Target, a DUF2267 domain-containing protein from the Terrabacteria group: MTDPNQNPAPEDNNQPSASVEEVVQERVDRAKSIARKEEVLEIYEDLLQTIWNRIMPTLGRVTVTAIMERALVLTAEKYPLIKNLEATAEGVSFEVLRQRLGEEEKPVLREALKEVITNLIDILAMLTGDILVRQLLKEIEGRRLI

Starting design, a 78-residue minibinder: MFEFEELKSLSAEEFIRKLKKFLEYAEKNDDPESKMLLKLYEKFGGGNEDIFRKAVYSNPDLPVVMEALFEEFSKRLQ

In silico complex, binder last:
């Protein structure tokens, strides 16, 4: 990925030499962003599946699917990339999001996924009251979210 | 993603007729959807059908859940 030939500052007689450190740092920052994106997707996919598994026996598949769909719709109004998440009978599918996530969408990925969780928890609190929500919040708090 | 269109087409009388029928079914069953309908009815309606109907249409998040439940109970009662 790094191309040393793209930093030929000595051949540019009227300019200070471009810093190899600056070129390297930009490439390192890009690599960190890519790794962070994949980690974010995995963390939130696992969290949503955990929430699904905990609430489905109590609320029923029909109810949980509707709640998840509503949370996705609300979030997609602010973060259009969330239109690529799908509420299914088995949980929220990330398949399409992974296929279609563009470079311009990566900076907001974490915030968009946090909003899905926030909207989901808000709807659950409205429907079910505090006890289930407190248990879910403890589990979310115990996770390191990036 | 489906919008809440089936419920929007119901008159107040049609909503209440369906609700009464689904509540009667739900009281005789032990599955999670039946329990959820009964809990929502008590929480948002307090045992009154018209109060419940108004709460469903005034809440931004209840209509999608209620449409899914009404569709499910319609299938079960066929």
């Amino acid at each position: 990925m790094t191309d040393p030939n793209q930093n030929p500052a000595p051949e540019d007689n009227n300019q200070p030499s471009a810093s190899v450190e600056e070129v390297v740092q930009e490439r390192v920052d890009r690599a960190k962003s890519i790794a962070r994106k994949e980690e974010v997707l995995e963390i939130y996919e696992d969290l949503l599946q955990t929430i699904w598994n905990r609430i489905m026996p109590t609320l029923g598949r029909v109810t949980v699917t509707a709640i998840m769909e509503r949370a996705l719709v609300l979030t997609a109004e602010k973060y259009p990339l969330i239109k690529n998440l799908e509420a299914t009978a088995e949980g929220v599918s990330f398949e399409v999001l992974r296929q279609r996530l563009g470079e311009e969408e990566k900076p907001v990925l974490r915030e968009a996924l946090k909003e899905v969780i926030t909207n989901l928890i808000d709807i659950l609190a409205m429907l079910t009251g505090d006890i289930l929500v407190r248990q879910l919040l403890k589990e979310i708090e115990g996770r390191r979210l990036i | 993603m489906f919008e809440f269109e089936e419920l929007k087409s119901l008159s107040a009388e049609e909503f209440i007729r369906k609700l009464k029928k689904f509540l009667e079914y739900a009281e005789k069953n032990d599955d999670p959807e039946s329990k959820m309908l009964l809990k929502l009815y008590e929480k948002f309606g307090g045992g009154n059908e018209d109060i419940f109907r108004k709460a469903v249409y005034s809440n931004p998040d209840l209509p999608v859940v209620m449409e899914a439940l009404f569709e499910e109970f319609s299938k079960r009662l066929q």

The target's site is mostly helical. It spans Pro57 to Leu74, including the charged Arg70, and a largely nonpolar stretch from Ile123 to Gly129. The binder faces it mainly with helices 3 and 5. All structures and binding changes here are computed, not measured. Substituted residues belong to the binder, and the partners they touch belong to the target.

## Variant 1

Phenylalanine stands in place of Lys43, tyrosine of Pro60 and Leu62, and glutamate of Asp61. The original residues touch the target's Arg70, Ile123 and Met126. Is this variant expected to bind less well than the starting design?

Yes, much weaker binding is predicted. No reliable complex emerges, so individual effects are unknown.

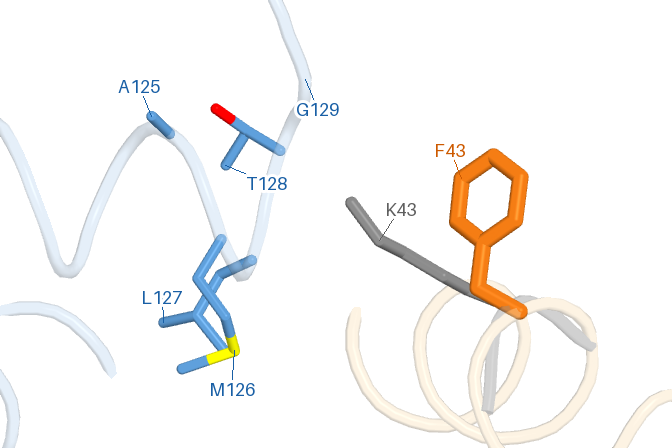
Phenylalanine (orange) in place of Lys43 (gray), overlaid on the earlier pose beside target residues Ala125 to Gly129 (blue). The close-ups each come from a single predicted structure, whose polar contacts are dashed; only those that persist from model to model count as bonds in the text.

## Variant 2

Phenylalanine replaces Leu40, which rests against the target's Leu127, and methionine replaces Phe44, which meets Met126. Does the model say this helps or hurts?

It hurts badly. Phe40 still reaches Leu127, but Met44 finds no steady partner, and the binder's Pro60 loses its backbone hydrogen bond to Arg70. Position 44 may need a ring to cover Met126.

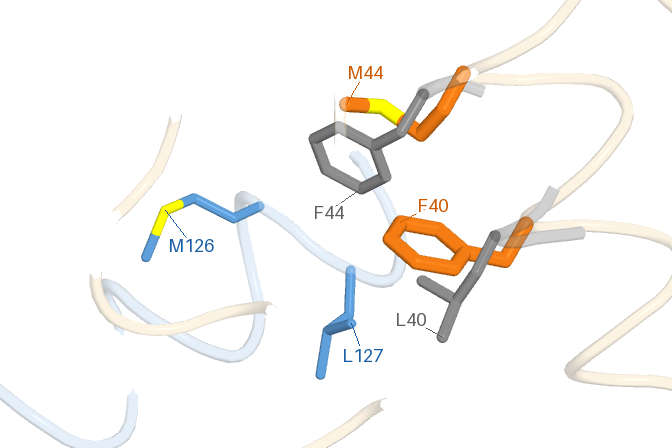
Phe40 and Met44 with the target's Met126 and Leu127.

## Variant 3

Glutamine takes the place of Pro60, whose backbone bonds to the target's Arg70. Glutamate replaces Asp61, which forms a salt bridge with Arg70 and touches Ile123. Is this expected to enhance or reduce affinity?

It is expected to reduce it. Glu61 keeps the bridge and adds Met126, but Gln60 only grazes Arg70, and the binder's Lys43 loses its bond to the Met126 backbone. Exchanging rigid proline for glutamine may loosen the start of helix 5.

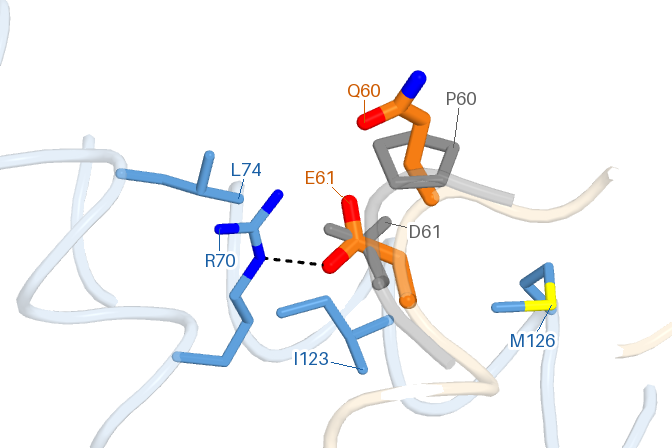
Gln60 and Glu61 near the target's Arg70, Ile123 and Met126.

## Variant 4

Tyrosine replaces Phe2, arginine Pro32, phenylalanine Lys43 and isoleucine Ala68. Pro32 lies against the target's Leu59 and Gly60, Lys43 bonds to Met126, and the others only brush the target. Would one anticipate a drop in predicted binding?

Yes, it is predicted to be far weaker. The model cannot place this variant confidently, leaving the cause unresolved.

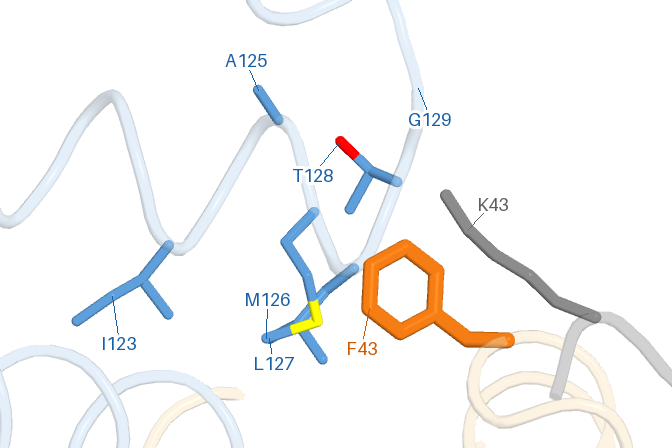
Phe43, overlaid on the earlier pose, near the target's Met126 and Leu127.

## Variant 5

Threonine stands in place of Lys43, which bonds to the target's Met126 backbone, and tyrosine in place of Phe44, which lies against that methionine. Is this predicted to help or hurt?

It is predicted to hurt. Tyr44 keeps the contact and adds a backbone bond, but Thr43 has no steady partner, probably being too short. The binder's Glu33, Asn59 and Asp61 also lose some packing.

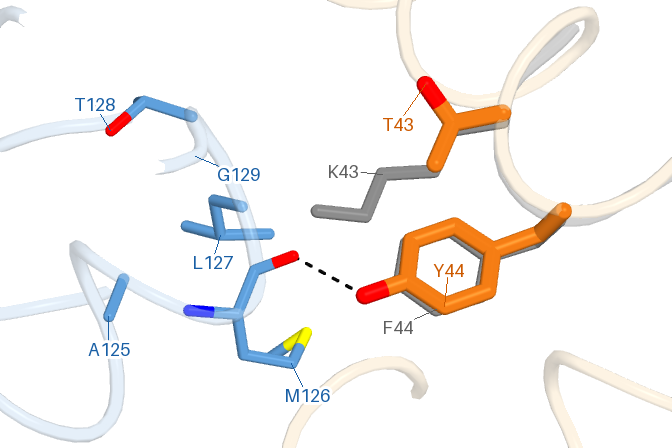
Thr43 and Tyr44 beside the target's Ala125 to Gly129.

## Variant 6

Serine replaces Leu62, a partner of the target's Met126, and tyrosine replaces Leu69, which skims Val62 and Thr63. Is affinity expected to rise or fall?

A steep fall is expected, with no dependable binding pose. Serine may remove useful nonpolar surface, or tyrosine may crowd the interface.

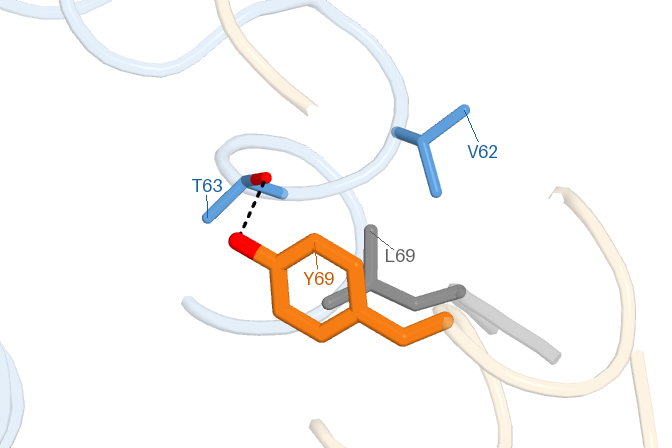
Tyr69 with the target's Val62 and Thr63.

## Variant 7

Lysine replaces Met36, methionine Lys43, aspartate Pro60 and leucine Glu72. The outgoing residues touch the target's Leu59 and Thr63, Met126, Arg70, and Val62, respectively. Is this variant predicted to bind less well than the current lead?

Yes, by a wide margin, and the pose is uncertain. A charge beside the target's Leu59 is one possible liability.

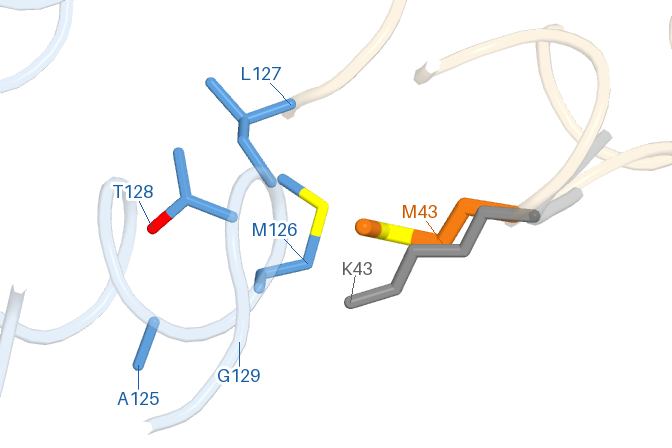
Met43, overlaid on the earlier pose, near the target's Ala125 to Gly129.

## Variant 8

Serine replaces Pro32, tyrosine both Glu33 and Asp61, and phenylalanine Leu62. The first two original residues meet the target's Leu59 to Val62, and the others meet Arg70, Ile123 and Met126. Does this help or hurt predicted binding?

It hurts greatly, and no convincing complex forms. Giving up polar links at both ends of the site may contribute.

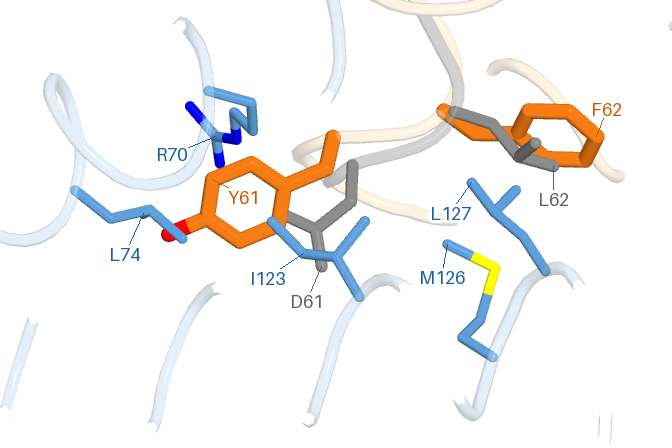
Tyr61 and Phe62, overlaid on the earlier pose, near the target's Arg70, Ile123 and Met126.

## Variant 9

Arginine stands in place of Lys43, which bonds to the target's Met126 backbone, and asparagine in place of Asp61, the salt-bridge partner of Arg70. Is this expected to enhance or reduce affinity?

It is expected to enhance it, and this variant becomes the current lead. Arg43 bonds to the backbones of both Met126 and Leu127, and the binder's Phe44 now reaches Leu127. Asn61 hydrogen-bonds to Arg70 and touches Ile123 and Met126. Arginine's broad, donor-rich tip plausibly suits the carbonyls at this helix end, though the two substitutions cannot be separated.

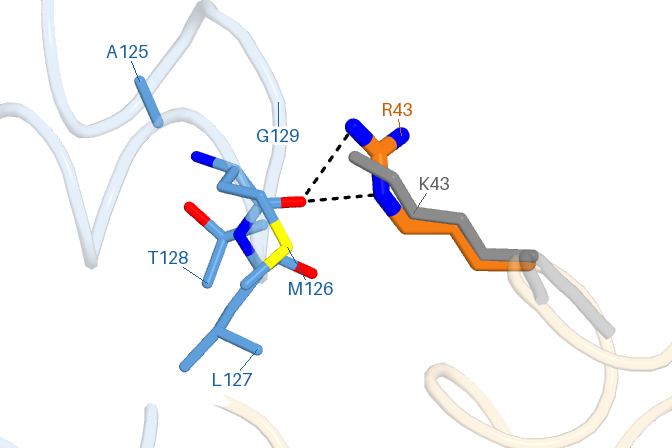
Arg43 beside the target's Ala125 to Gly129.

## Variant 10

Alanine replaces Glu33, which bonds to the backbone of the target's Arg61 and Val62. Aspartate replaces Glu72, which touches Val62. Would one anticipate lower predicted affinity than for the current lead?

Yes, weaker binding is predicted. Asp72 keeps its contact, but Ala33 merely brushes Leu59, and the binder's Arg43 loses its bond to Leu127. The likely cost is losing a carboxylate that accepts backbone hydrogen bonds.

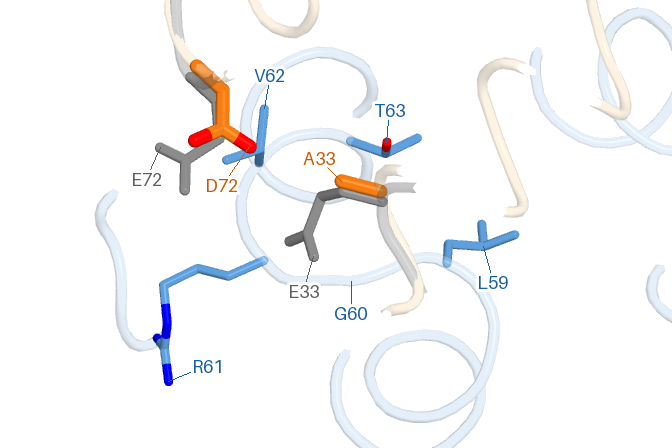
Ala33 and Asp72 with the target's Leu59 to Thr63.

## Variant 11

Valine takes the place of Met36, now touching the target's Thr63, and tryptophan that of Val64, which meets Arg70. Is this predicted to help or hurt?

It is predicted to help, and both substitutions join the current lead. Val36 contacts Leu59 and Thr63, while Trp64 spreads over Glu69, Arg70 and Val73. The large ring probably covers helix surface that valine cannot reach, though either substitution may contribute.

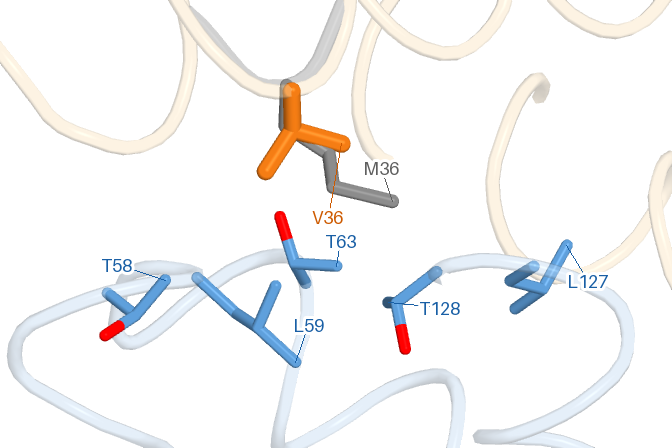
Val36 near the target's Leu59 and Thr63.

## Variant 12

Phenylalanine replaces Lys39 and arginine replaces Glu71. Neither original residue touches the target consistently. Should the computed affinity rise or fall?

It is expected to fall sharply, and the pose becomes unreliable. The contacts offer no explanation.

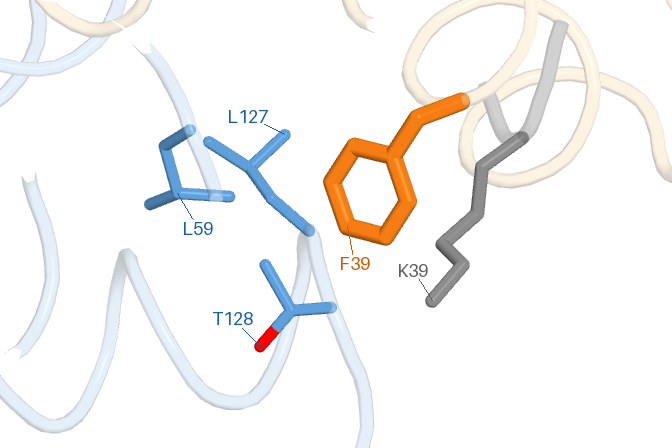
Phe39, overlaid on the earlier pose, near the target's Leu59, Leu127 and Thr128.

## Variant 13

Tyrosine replaces Pro32 and Asn59, glutamate Pro60, and phenylalanine Asn61. The outgoing residues touch the target's Leu59, Gly60, Arg70, Ile123 and Met126. Is this variant expected to bind less well than the current lead?

Yes, much weaker binding is expected, with no trustworthy pose. The new rings may be too bulky, and Phe61 cannot reproduce asparagine's side-chain hydrogen bonding.

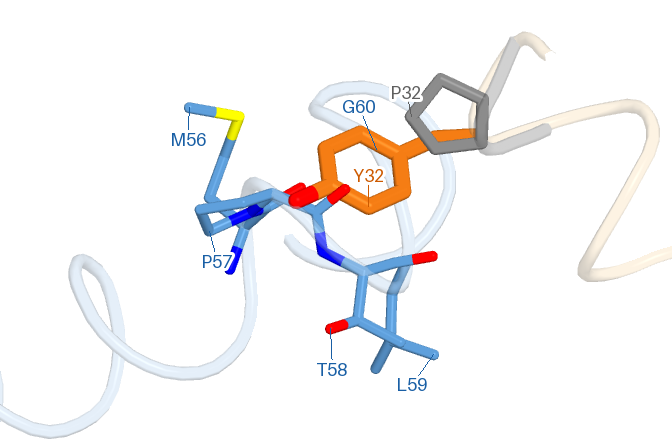
Tyr32, overlaid on the earlier pose, near the target's Met56 to Gly60.

## Variant 14

Aspartate stands in place of Asn48, which has no steady partner, and alanine in place of Trp64, which covers the target's Glu69, Arg70 and Val73. Does the model say this helps or hurts?

It hurts severely, and the binder no longer docks convincingly. Losing the large ring is the likelier cause, although it is not tested alone.

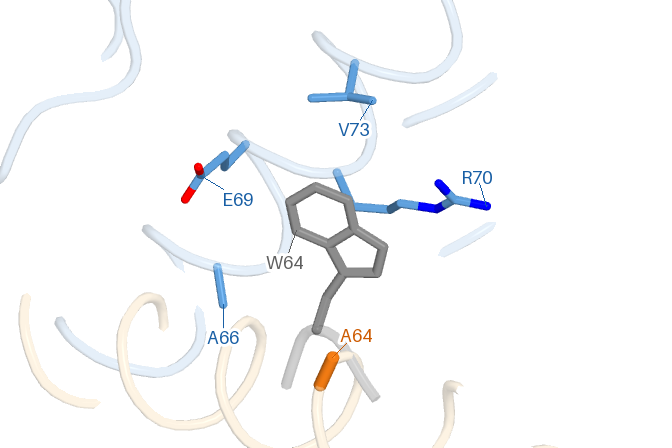
Ala64, overlaid on the earlier pose, near the target's Ala66, Glu69, Arg70 and Val73.

## Variant 15

Tyrosine replaces Arg43, which bonds to the target's Met126 backbone, and phenylalanine replaces Asn61, which bonds to Arg70. Is this expected to enhance or reduce affinity?

A large reduction is expected, without a reliable pose. Rings seem poor replacements for these polar links.

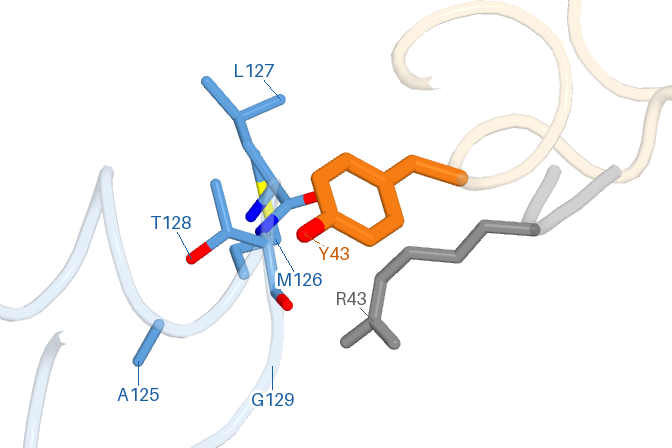
Tyr43, overlaid on the earlier pose, beside the target's Ala125 to Gly129.

## Variant 16

Serine replaces Phe2, asparagine Glu3, phenylalanine Leu40 and glycine Pro63. Only Leu40 has a steady partner, the target's Leu127. Would one anticipate lower predicted affinity than for the current lead?

No, better binding is predicted, and all four substitutions are kept. Phe40 stays against Leu127, and the other three remain without steady contacts. The binder's Trp64 gains packing and a backbone hydrogen bond with the target's Ala66, while Pro60 loses its bond to Arg70. Gly63 may let the neighboring tryptophan settle more closely. Since Phe40 is tolerated here, Met44 looks the likelier problem in variant 2.

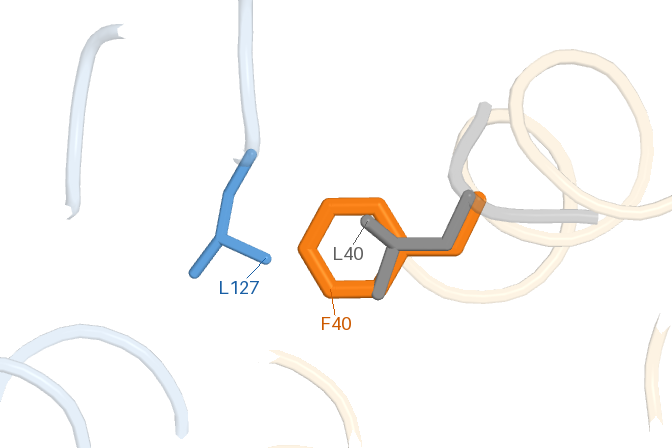
Phe40 with the target's Leu127.

## What the target favors

The best design combines variants 9, 11 and 16. It has a confidently modelled interface and is predicted to bind far better than the starting design.

Final sequence: MSNFEELKSLSAEEFIRKLKKFLEYAEKNDDPESKVLLKFYERFGGGNEDIFRKAVYSNPNLGWVMEALFEEFSKRLQ

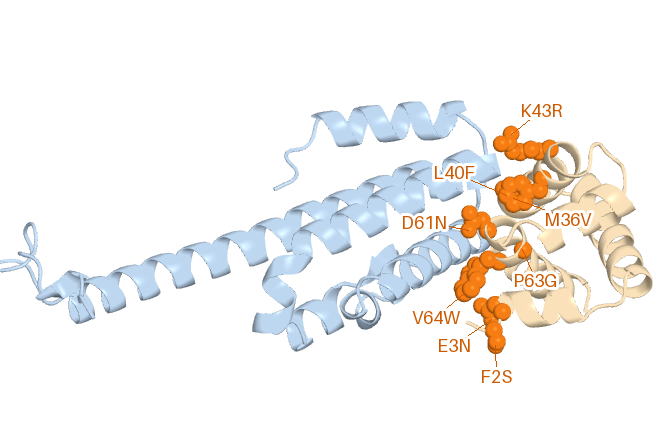
The final complex, with the target pale blue, the binder pale orange and the substituted side chains as orange spheres.

The predictions favor nonpolar cover for the target's Met126 and Leu127, supplied by the binder's Phe40, Phe44 and Leu62. Beside these, they favor a long hydrogen-bond donor, Arg43, reaching the target's backbone.

At the target's Arg70, a small polar partner such as the binder's Asn61 suffices without a salt bridge. A broad aromatic side chain, Trp64, suits the surface from Ala66 to Val73. Around the target's Leu59 to Thr63, the predictions favor compact Pro32 and Val36, with Glu33 accepting backbone hydrogen bonds.

They disfavor variants with rings at binder positions 43 or 61, small side chains at 33, 43 or 64, or methionine at 44. Every variant changes several residues, so these preferences are inferences from combinations.